Side-chain substitutions in an antibody Fv modelled against an ArsR/SmtB regulator

The target is a transcription factor from Micrococcales, a member of the ArsR/SmtB family of metalloregulators. The site lies on two helical stretches and the neighboring strands and loops.

Target sequence: MREDLEPAAELFKVLSSASRLRLLRELERERSTVGSLAERTGLSQPLVSQHLRTLRSAGLVAVERIGREAHYSVADTHVTRIVDDAVRHALEG

Starting Fv: VH: QVQLVQSGAEVKKPGSSVKVSCKASGYTNPLGPINWVRQAPGQGLEWIGQIFPWIGRTNYNAKFQGRVTITVDKSTTTAYMELSSLRSEDTAVYFCAGNNQNDNDFLFDYWGQGTTVTVSS VL: DIQMTQSPSSLSASVGDRVTITCKASQDVSDELAWYQQKPGKAPKFLIYYADRLAWGVPDRFSGSGSGTDFTLTISSLQPEDFATYFCQQLLYLPATFGQGTKLEIK

The predicted pose of the binder on its target:
């Protein structure tokens, strides 16, 4: 059995965006629509949608229709722990 | 440069199972899902399901829930789709497909060559 | 499941014609729509993503437009290699669903 590091490396590339980190942190708090995320983050709706596609393609978020709207949520809690640890470490002086 | 190579044609009897393989090479999106899509003769495309290989999460079309299992062997970079309790209407070409760009979650920009499965009495 | 309805089911056209194919979703899918080309005996070929973006290597005579529920694929000057079946696909909700196809034949 070989240790394959390519998935981990690609994961860090996906996480290498402050905008995507911010979106993941917001989605940890509550599942959200594109409009809600744009409002809370200050990002444009098209940019939020683009980042969510990247996160969804990596298996990190999922989408569900609730009523007439798409709602996004975290799909991988292991990754959110990694993100939490990285953010916490970066903020320690 | 990405290639998806599928196993060969299968002829099956009703009630049996088929397992189609899809070996990836040159694949540079290890987090992205591998999808399965079928096409009955003279008909359109029907999505069967997907697997995100590194986390193992699967999603299935409810039409196939209970009859389909999608798996991956990471050591050989090979995905498998097994369909059980076969019926004549399962006769189709089965494709695996995926997206090699991380910013596209389930667009299919590369496809296997297709595997013909024929179910006949 | 979100139904995708294409129009027309088939059409005949001549080289050099402008061709328009439409796709209607049963619910709002935002811009999460792709178009594929398929020739007999072959796998589909990726043409357009997110309603209006050309995939790499696709000639610029192909264009897409629309959002929400109504989408259009246009071929501005038909070439001999464009005779094929075209499918739309919504990507927002699982299961991914496809239109029934539009067969474009030479006149």
């Amino acid at each position: 059995m070989r240790e394959d590091l390519e998935p981990a490396a690609e994961l860090f590339k996906v996480l290498s965006s402050a905008s995507r980190l911010r979106l993941l942190r917001e989605l940890e708090r509550e599942r959200s629509t594109v409009g809600s995320l744009a409002e809370r983050t200050g990002l444009s709706q098209p940019l939020v949608s683009q980042h969510l596609r990247t996160l969804r393609s990596a298996g990190l978020v999922a989408v569900e229709r609730i009523g007439r709207e798409a709602h996004y949520s975290v799909a991988d809690t292991h990754v959110t722990r990694i993100v939490d640890d990285a953010v916490r470490h970066a903020l320690e002086g | 440069q990405v290639q998806l190579v599928q196993s060969g044609a299968e002829v099956k009897k009703p009630g049996s199972s088929v397992k189609v393989s899809c070996k990836a090479s040159g694949y540079t999106n290890p987090l992205g899902p591998i999808n399965w899509v079928r096409q009955a003769p003279g008909q359109g495309l029907e999505w069967i399901g997907q697997i995100f290989p590194w986390i193992g999460r699967t999603n299935y079309n409810a039409k196939f829930q209970g009859r389909v299992t999608i798996t991956v062997d990471k050591s050989t970079t090979t995905a498998y789709m097994e369909l059980s309790s076969l019926r004549s209407e399962d006769t189709a070409v089965y494709f695996c497909a995926g997206n090699n760009q991380n910013d596209n979650d389930f667009l299919f920009d590369y496809w296997g060559q297709g595997t013909t499965v024929t179910v006949s009495s | 499941d979100i139904q995708m309805t294409q129009s027309p089911s088939s059409l005949s056209a001549s080289v050099g014609d402008r061709v328009t194919i439409t796709c209607k979703a049963s619910q709002d899918v935002s811009d999460e729509l792709a178009w594929y080309q398929q020739k007999p005996g072959k796998a589909p070929k990726f043409l357009i993503y997110y309603a209006d973006r050309l995939a790499w290597g696709v000639p610029d005579r192909f264009s897409g437009s629309g959002s929400g529920t109504d989408f259009t694929l246009t071929i501005s000057s038909l070439q001999p290699e464009d005779f094929a079946t075209y499918f739309c696909q919504q990507l927002l909700y699982l299961p991914a669903t496809f239109g029934q196809g539009t067969k474009l034949e030479i006149k």

The site's helices run from Glu6 to Val14 and from Gln50 to Ala58, and its strands include Val63, Arg65 and Ala70. Binder residues are marked HC (heavy chain) or LC (light chain) and numbered sequentially along each chain, while unmarked residues belong to the target. Every structure and effect described here is predicted by computation, and none is measured. Each trial makes a substitution in the parent sequence, meaning the best design so far.

The first trial is LC Y50P, in CDR-L2, where the tyrosine packs against Arg53. Computationally, the variant binds much less favorably than the parent sequence. No reliable pose emerges, so the cause is uncertain, but proline may both distort the loop and offer the arginine too little surface.

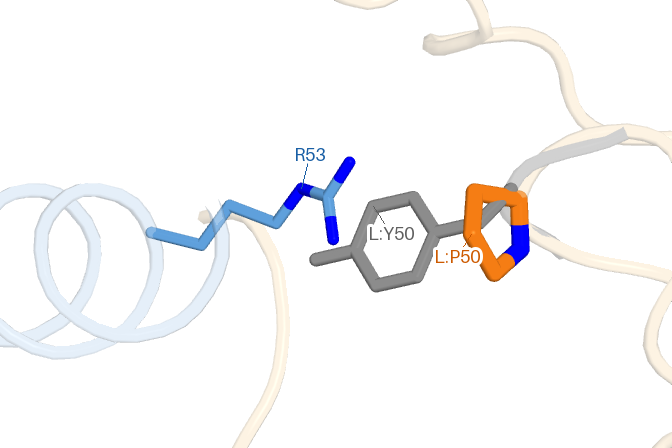
LC Y50P near Arg53, overlaid on the parent's pose, with the old side chain gray, the new one orange and target residues blue. Here and below, any dashes link polar atoms that lie close in one sampled model; the discussion ignores those that don't recur across predictions.

LC D31W replaces a CDR-L1 aspartate that forms a salt bridge with Arg53. Predicted binding deteriorates sharply, and the model again cannot place the binder with confidence. Tryptophan removes the negative charge and adds considerable bulk, either of which could be responsible.

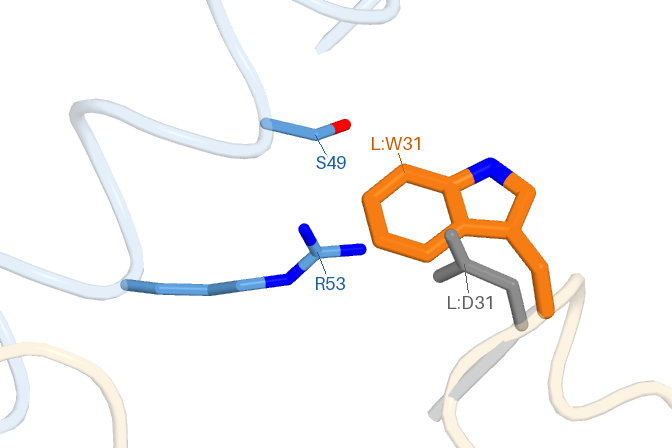
LC D31W beside Ser49 and Arg53, overlaid on the parent's pose.

HC D105G changes a CDR-H3 aspartate that packs against Arg56 and forms a salt bridge with it. Relative to the parent sequence, modelled binding improves, and the substitution is kept. The glycine only grazes Arg53 and Ser57, and LC Leu92 loses a backbone hydrogen bond to Arg56. These contacts do not explain the gain, though extra room or backbone freedom may be worth more here than the ion pair.

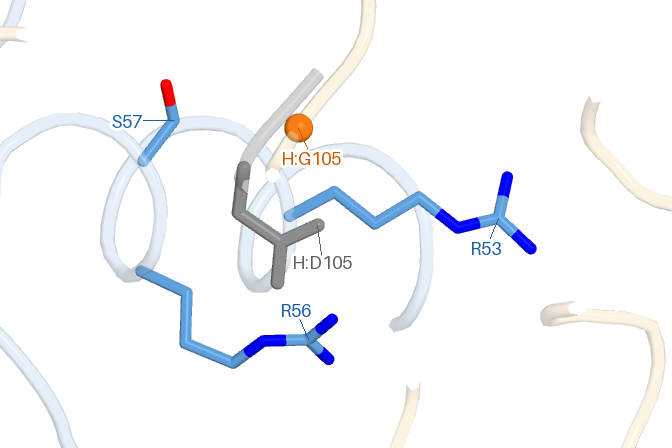
HC D105G with Arg53, Arg56 and Ser57.

In CDR-L3, LC L92A shortens a leucine that packs against Ala70. The variant is predicted to bind far less well than the parent sequence. Alanine just brushes Arg56 and Val63, and the neighboring LC Tyr93 loses its hydrogen bond to the backbone of Ala70. The leucine probably acts as a spacer that holds the loop in position against the strand.

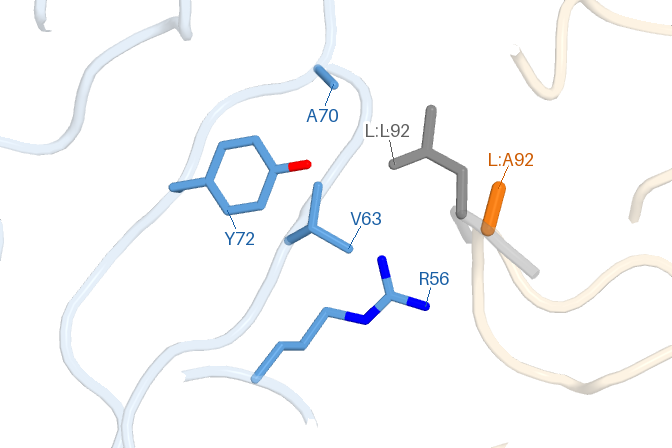
LC L92A with Arg56, Val63, Ala70 and Tyr72.

HC W54L concerns a CDR-H2 tryptophan resting on Pro7 and Leu11. Computed binding holds steady, and the parent sequence is retained. Leucine covers both residues and also Glu10. Nearby, HC Pro30 and HC Leu31 give up some packing on this helix, while HC Pro33, HC Phe52 and HC Lys74 gain contacts. The patch appears to accept either hydrophobic side chain.

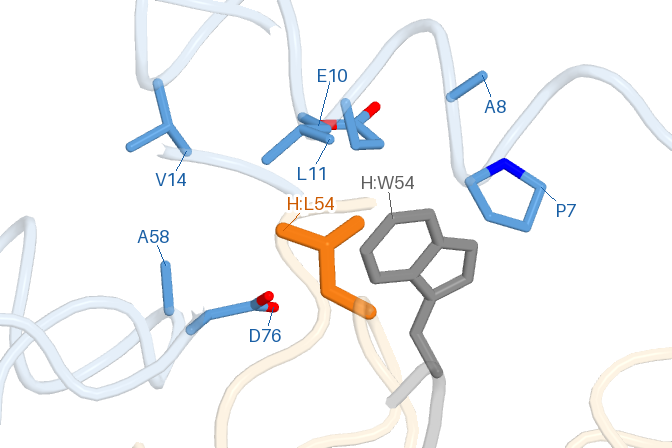
HC W54L with Pro7, Glu10, Leu11 and surrounding target residues.

LC Y50K returns to the tyrosine that lies against Arg53. Predicted binding falls far below that of the parent sequence, and no dependable pose is found. Charge repulsion is a plausible cause, since the lysine would add a positive charge where the target's Arg53 already sits close to LC Arg53.

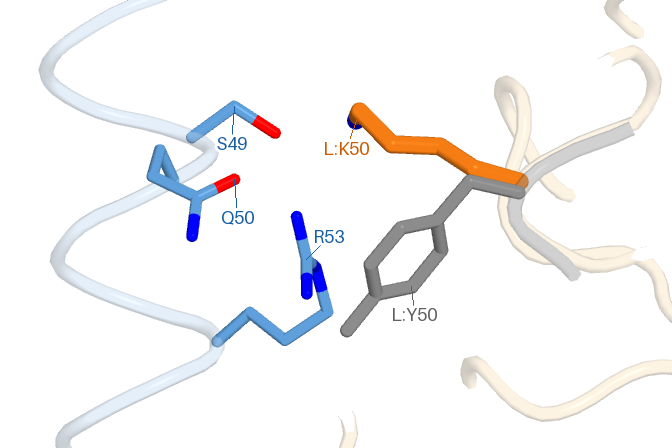
LC Y50K with Ser49, Gln50 and Arg53.

LC Y50L puts leucine in place of the same tyrosine beside Arg53. Computationally, this binder compares favorably with the parent sequence and replaces it. Leucine keeps the packing on Arg53. An arginine has a hydrocarbon stem as well as a charged tip, so an uncharged side chain with enough reach may be all that is needed, although the contacts do not show why leucine comes out ahead.

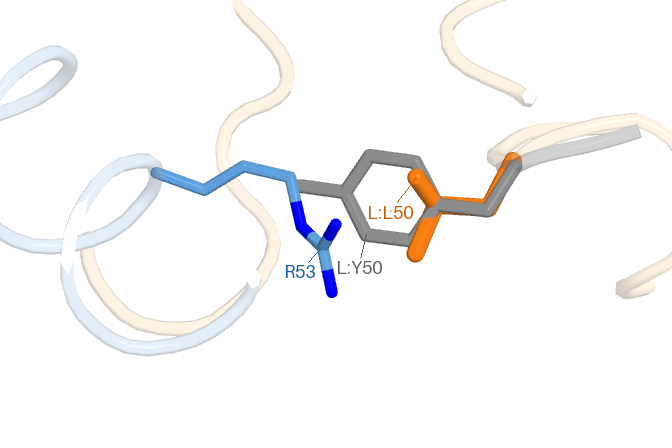
LC Y50L with Arg53.

LC L92F enlarges a leucine that now makes only light contact with Arg56, Val63, Ala70 and Tyr72. Modelled binding deteriorates. Phenylalanine packs on Ala70, but the hydrogen bond from LC Tyr93 to that residue's backbone disappears, just as it does with alanine. A side chain either smaller or larger than leucine seems to disturb its neighbor.

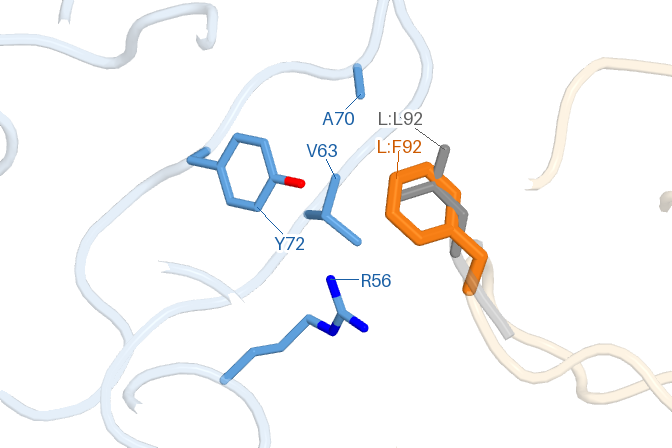
LC L92F with Arg56, Val63, Ala70 and Tyr72.

HC F106P alters a CDR-H3 phenylalanine that initially packed on Arg56 but has no consistent target contact in the current parent sequence. Predicted binding improves, and the proline is carried forward. Both it and HC Asn102 pack against Ser57, and LC Leu91 gains a backbone hydrogen bond to Arg56, while LC Glu32 loses its salt bridge with Arg53. Proline restricts the backbone and may settle the loop into a shape that fits the helix.

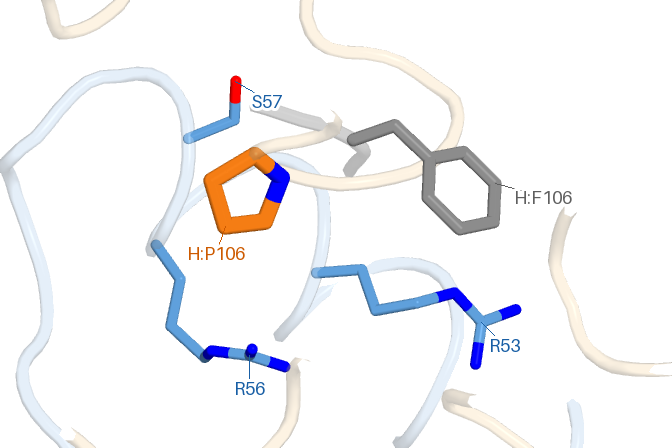
HC F106P with Arg53, Arg56 and Ser57.

HC G105N restores a side chain where glycine lightly touches Arg53 and Ser57. The variant is computed to bind less favorably than the parent sequence. Asparagine finds no lasting partner. HC Asn99 and HC Asn102 both lose hydrogen bonds to Ser57, although the latter gains one to Glu10, and HC Pro30 loses its packing on Glu6. Glycine has now outperformed both aspartate and asparagine, which suggests that the loop needs its small size or flexibility.

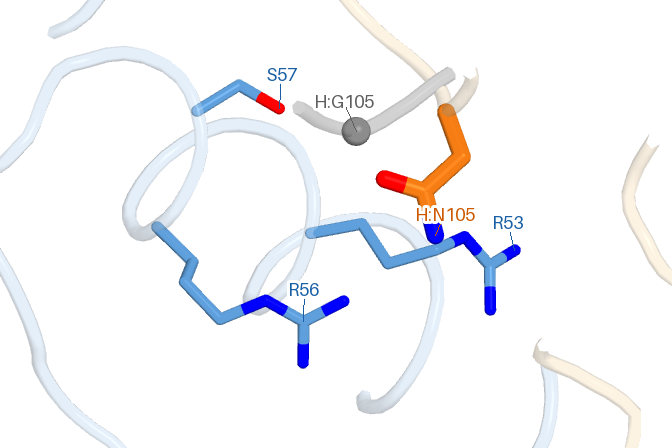
HC G105N with Arg53, Arg56 and Ser57.

LC L50Y reverts the leucine packed against Arg53, this time with HC Pro106 present. Expected binding is essentially unchanged, so leucine stays. Tyrosine also packs on Arg53, and LC Glu32 trades its packing on that arginine for a salt bridge. HC Asn102 gains a hydrogen bond to Glu10, and HC Pro106 reaches Arg56. The earlier advantage of leucine therefore seems to depend on the surrounding sequence.

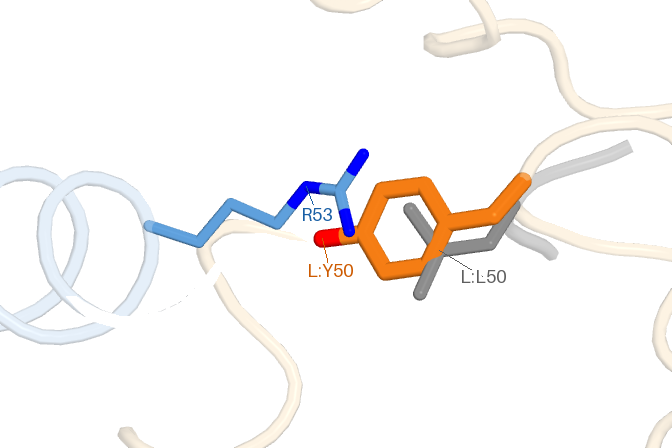
LC L50Y with Arg53.

LC L91I changes a CDR-L3 residue whose backbone forms a hydrogen bond with Arg56. Computationally, the variant binds comparably to the parent sequence, which is retained. Isoleucine preserves the bond, as is reasonable when the main chain makes the contact and the side chain remains similar.

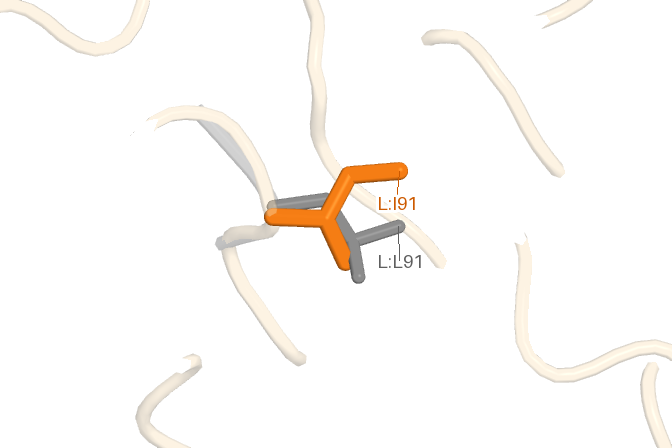
LC L91I, with no target residue near enough to be drawn.

HC D103F replaces a CDR-H3 aspartate that makes only marginal contact with Gln50 and Thr54. Predicted binding deteriorates greatly. Yet phenylalanine packs on Val14, Thr54, Ser57 and Ala58 and forms a backbone hydrogen bond to Ser57. Among other shifts, HC Asn99 loses its bond to Ser57, HC Leu31 leaves Ala58, and HC Pro30 leaves Pro7. The ring may win its contacts by displacing more useful ones, so a residue can touch more of the target and still make a poorer design.

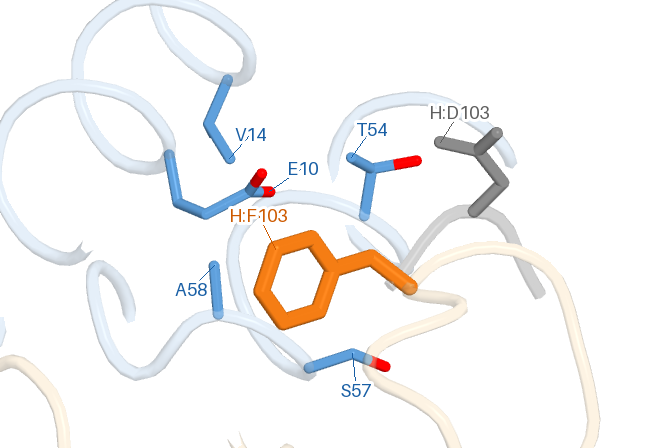
HC D103F with Glu10, Val14, Thr54, Ser57 and Ala58.

In CDR-H1, HC L31Y changes a leucine that spans the two helices, touching Pro7, Glu10, Leu11 and Ala58. Relative to the parent sequence, modelled binding declines. Tyrosine packs on Glu6, Pro7 and Glu10 and forms a hydrogen bond to the Glu6 backbone, but it no longer packs on Leu11 or Ala58. HC Pro30 also loses its packing on Glu6, Pro7 and Glu10. The ring is probably too large for the leucine's place.

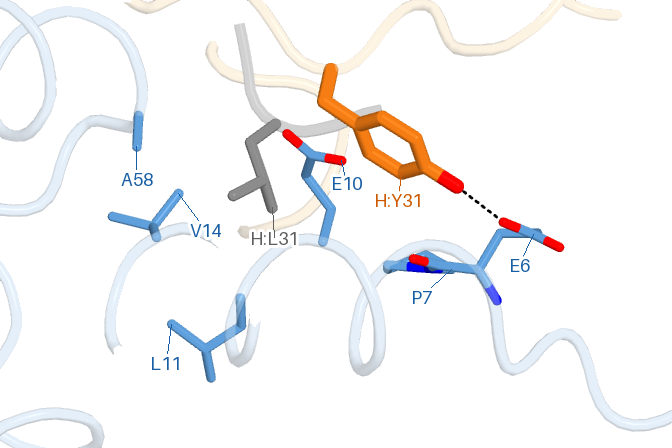
HC L31Y with Glu6, Pro7, Glu10, Leu11, Val14 and Ala58.

HC L31I exchanges that helix-spanning leucine for its isomer. The variant is predicted to bind about as well as the parent sequence, and leucine remains. Isoleucine keeps Pro7, Glu10 and Ala58, though not Leu11. Matching size and hydrophobicity apparently matter more than the position of the branch.

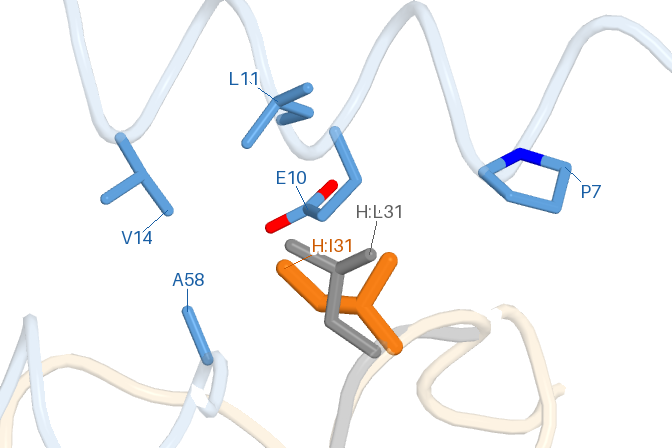
HC L31I with Pro7, Glu10, Leu11, Val14 and Ala58.

HC L31F substitutes phenylalanine for the same leucine between Pro7 and Ala58. Computed binding deteriorates. The ring packs on Glu10, Leu11, Val14 and Ala58 but gives up Pro7. Since both aromatic residues do worse than leucine, bulk or shape is a likelier cause than the hydroxyl of tyrosine.

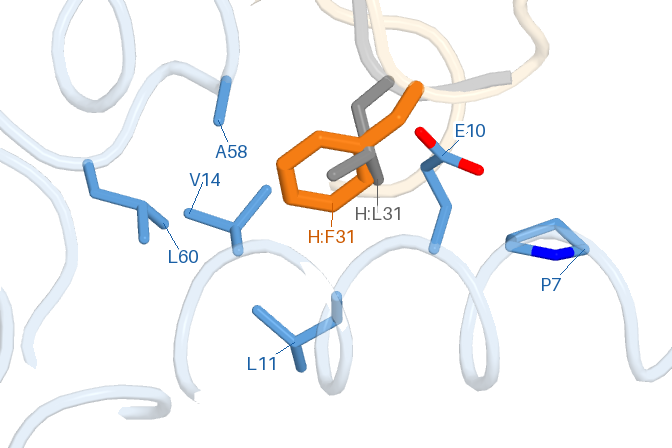
HC L31F with Pro7, Glu10, Leu11, Val14, Ala58 and Leu60.

The best design overall is HC D105G + HC F106P + LC Y50L. It is predicted to bind far better than the starting Fv, and its interface is modelled with confidence.

Final sequence: VH: QVQLVQSGAEVKKPGSSVKVSCKASGYTNPLGPINWVRQAPGQGLEWIGQIFPWIGRTNYNAKFQGRVTITVDKSTTTAYMELSSLRSEDTAVYFCAGNNQNDNGPLFDYWGQGTTVTVSS VL: DIQMTQSPSSLSASVGDRVTITCKASQDVSDELAWYQQKPGKAPKFLIYLADRLAWGVPDRFSGSGSGTDFTLTISSLQPEDFATYFCQQLLYLPATFGQGTKLEIK

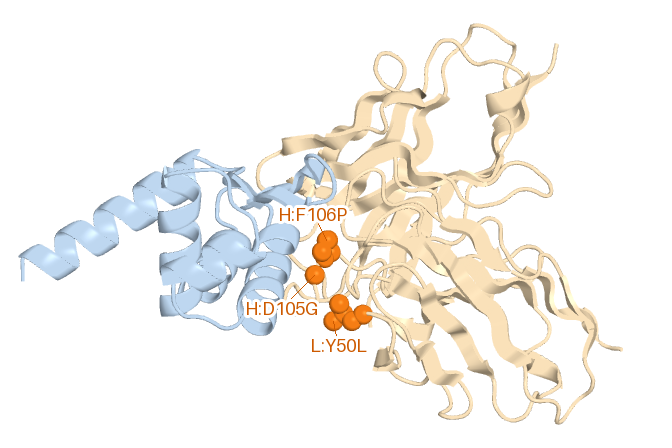
The final complex, with the target pale blue, the binder pale orange and side chains that differ from the start as orange spheres.

On the surface formed by Pro7, Leu11 and Ala58, the predictions favor hydrophobic packing from HC Pro30, HC Phe52, a medium aliphatic residue at HC 31, and tryptophan or leucine at HC 54. Around Ser57 they favor a compact CDR-H3, with glycine at HC 105 and proline at HC 106 accompanying hydrogen bonds from HC Asn99 and HC Asn102. Arg53 is best met by aspartate at LC 31 and by leucine or tyrosine at LC 50, while Arg56 pairs with LC Glu32 and the backbone of LC 91. On the strands, leucine at LC 92 appears to support the bond from LC Tyr93 to the Ala70 backbone.

The predictions disfavor proline or lysine at LC 50, tryptophan at LC 31, alanine or phenylalanine at LC 92, aspartate or asparagine at HC 105, aromatic rings at HC 31, and phenylalanine at HC 103. Across the site, they favor side chains that fit the available space and leave their neighbors' contacts intact.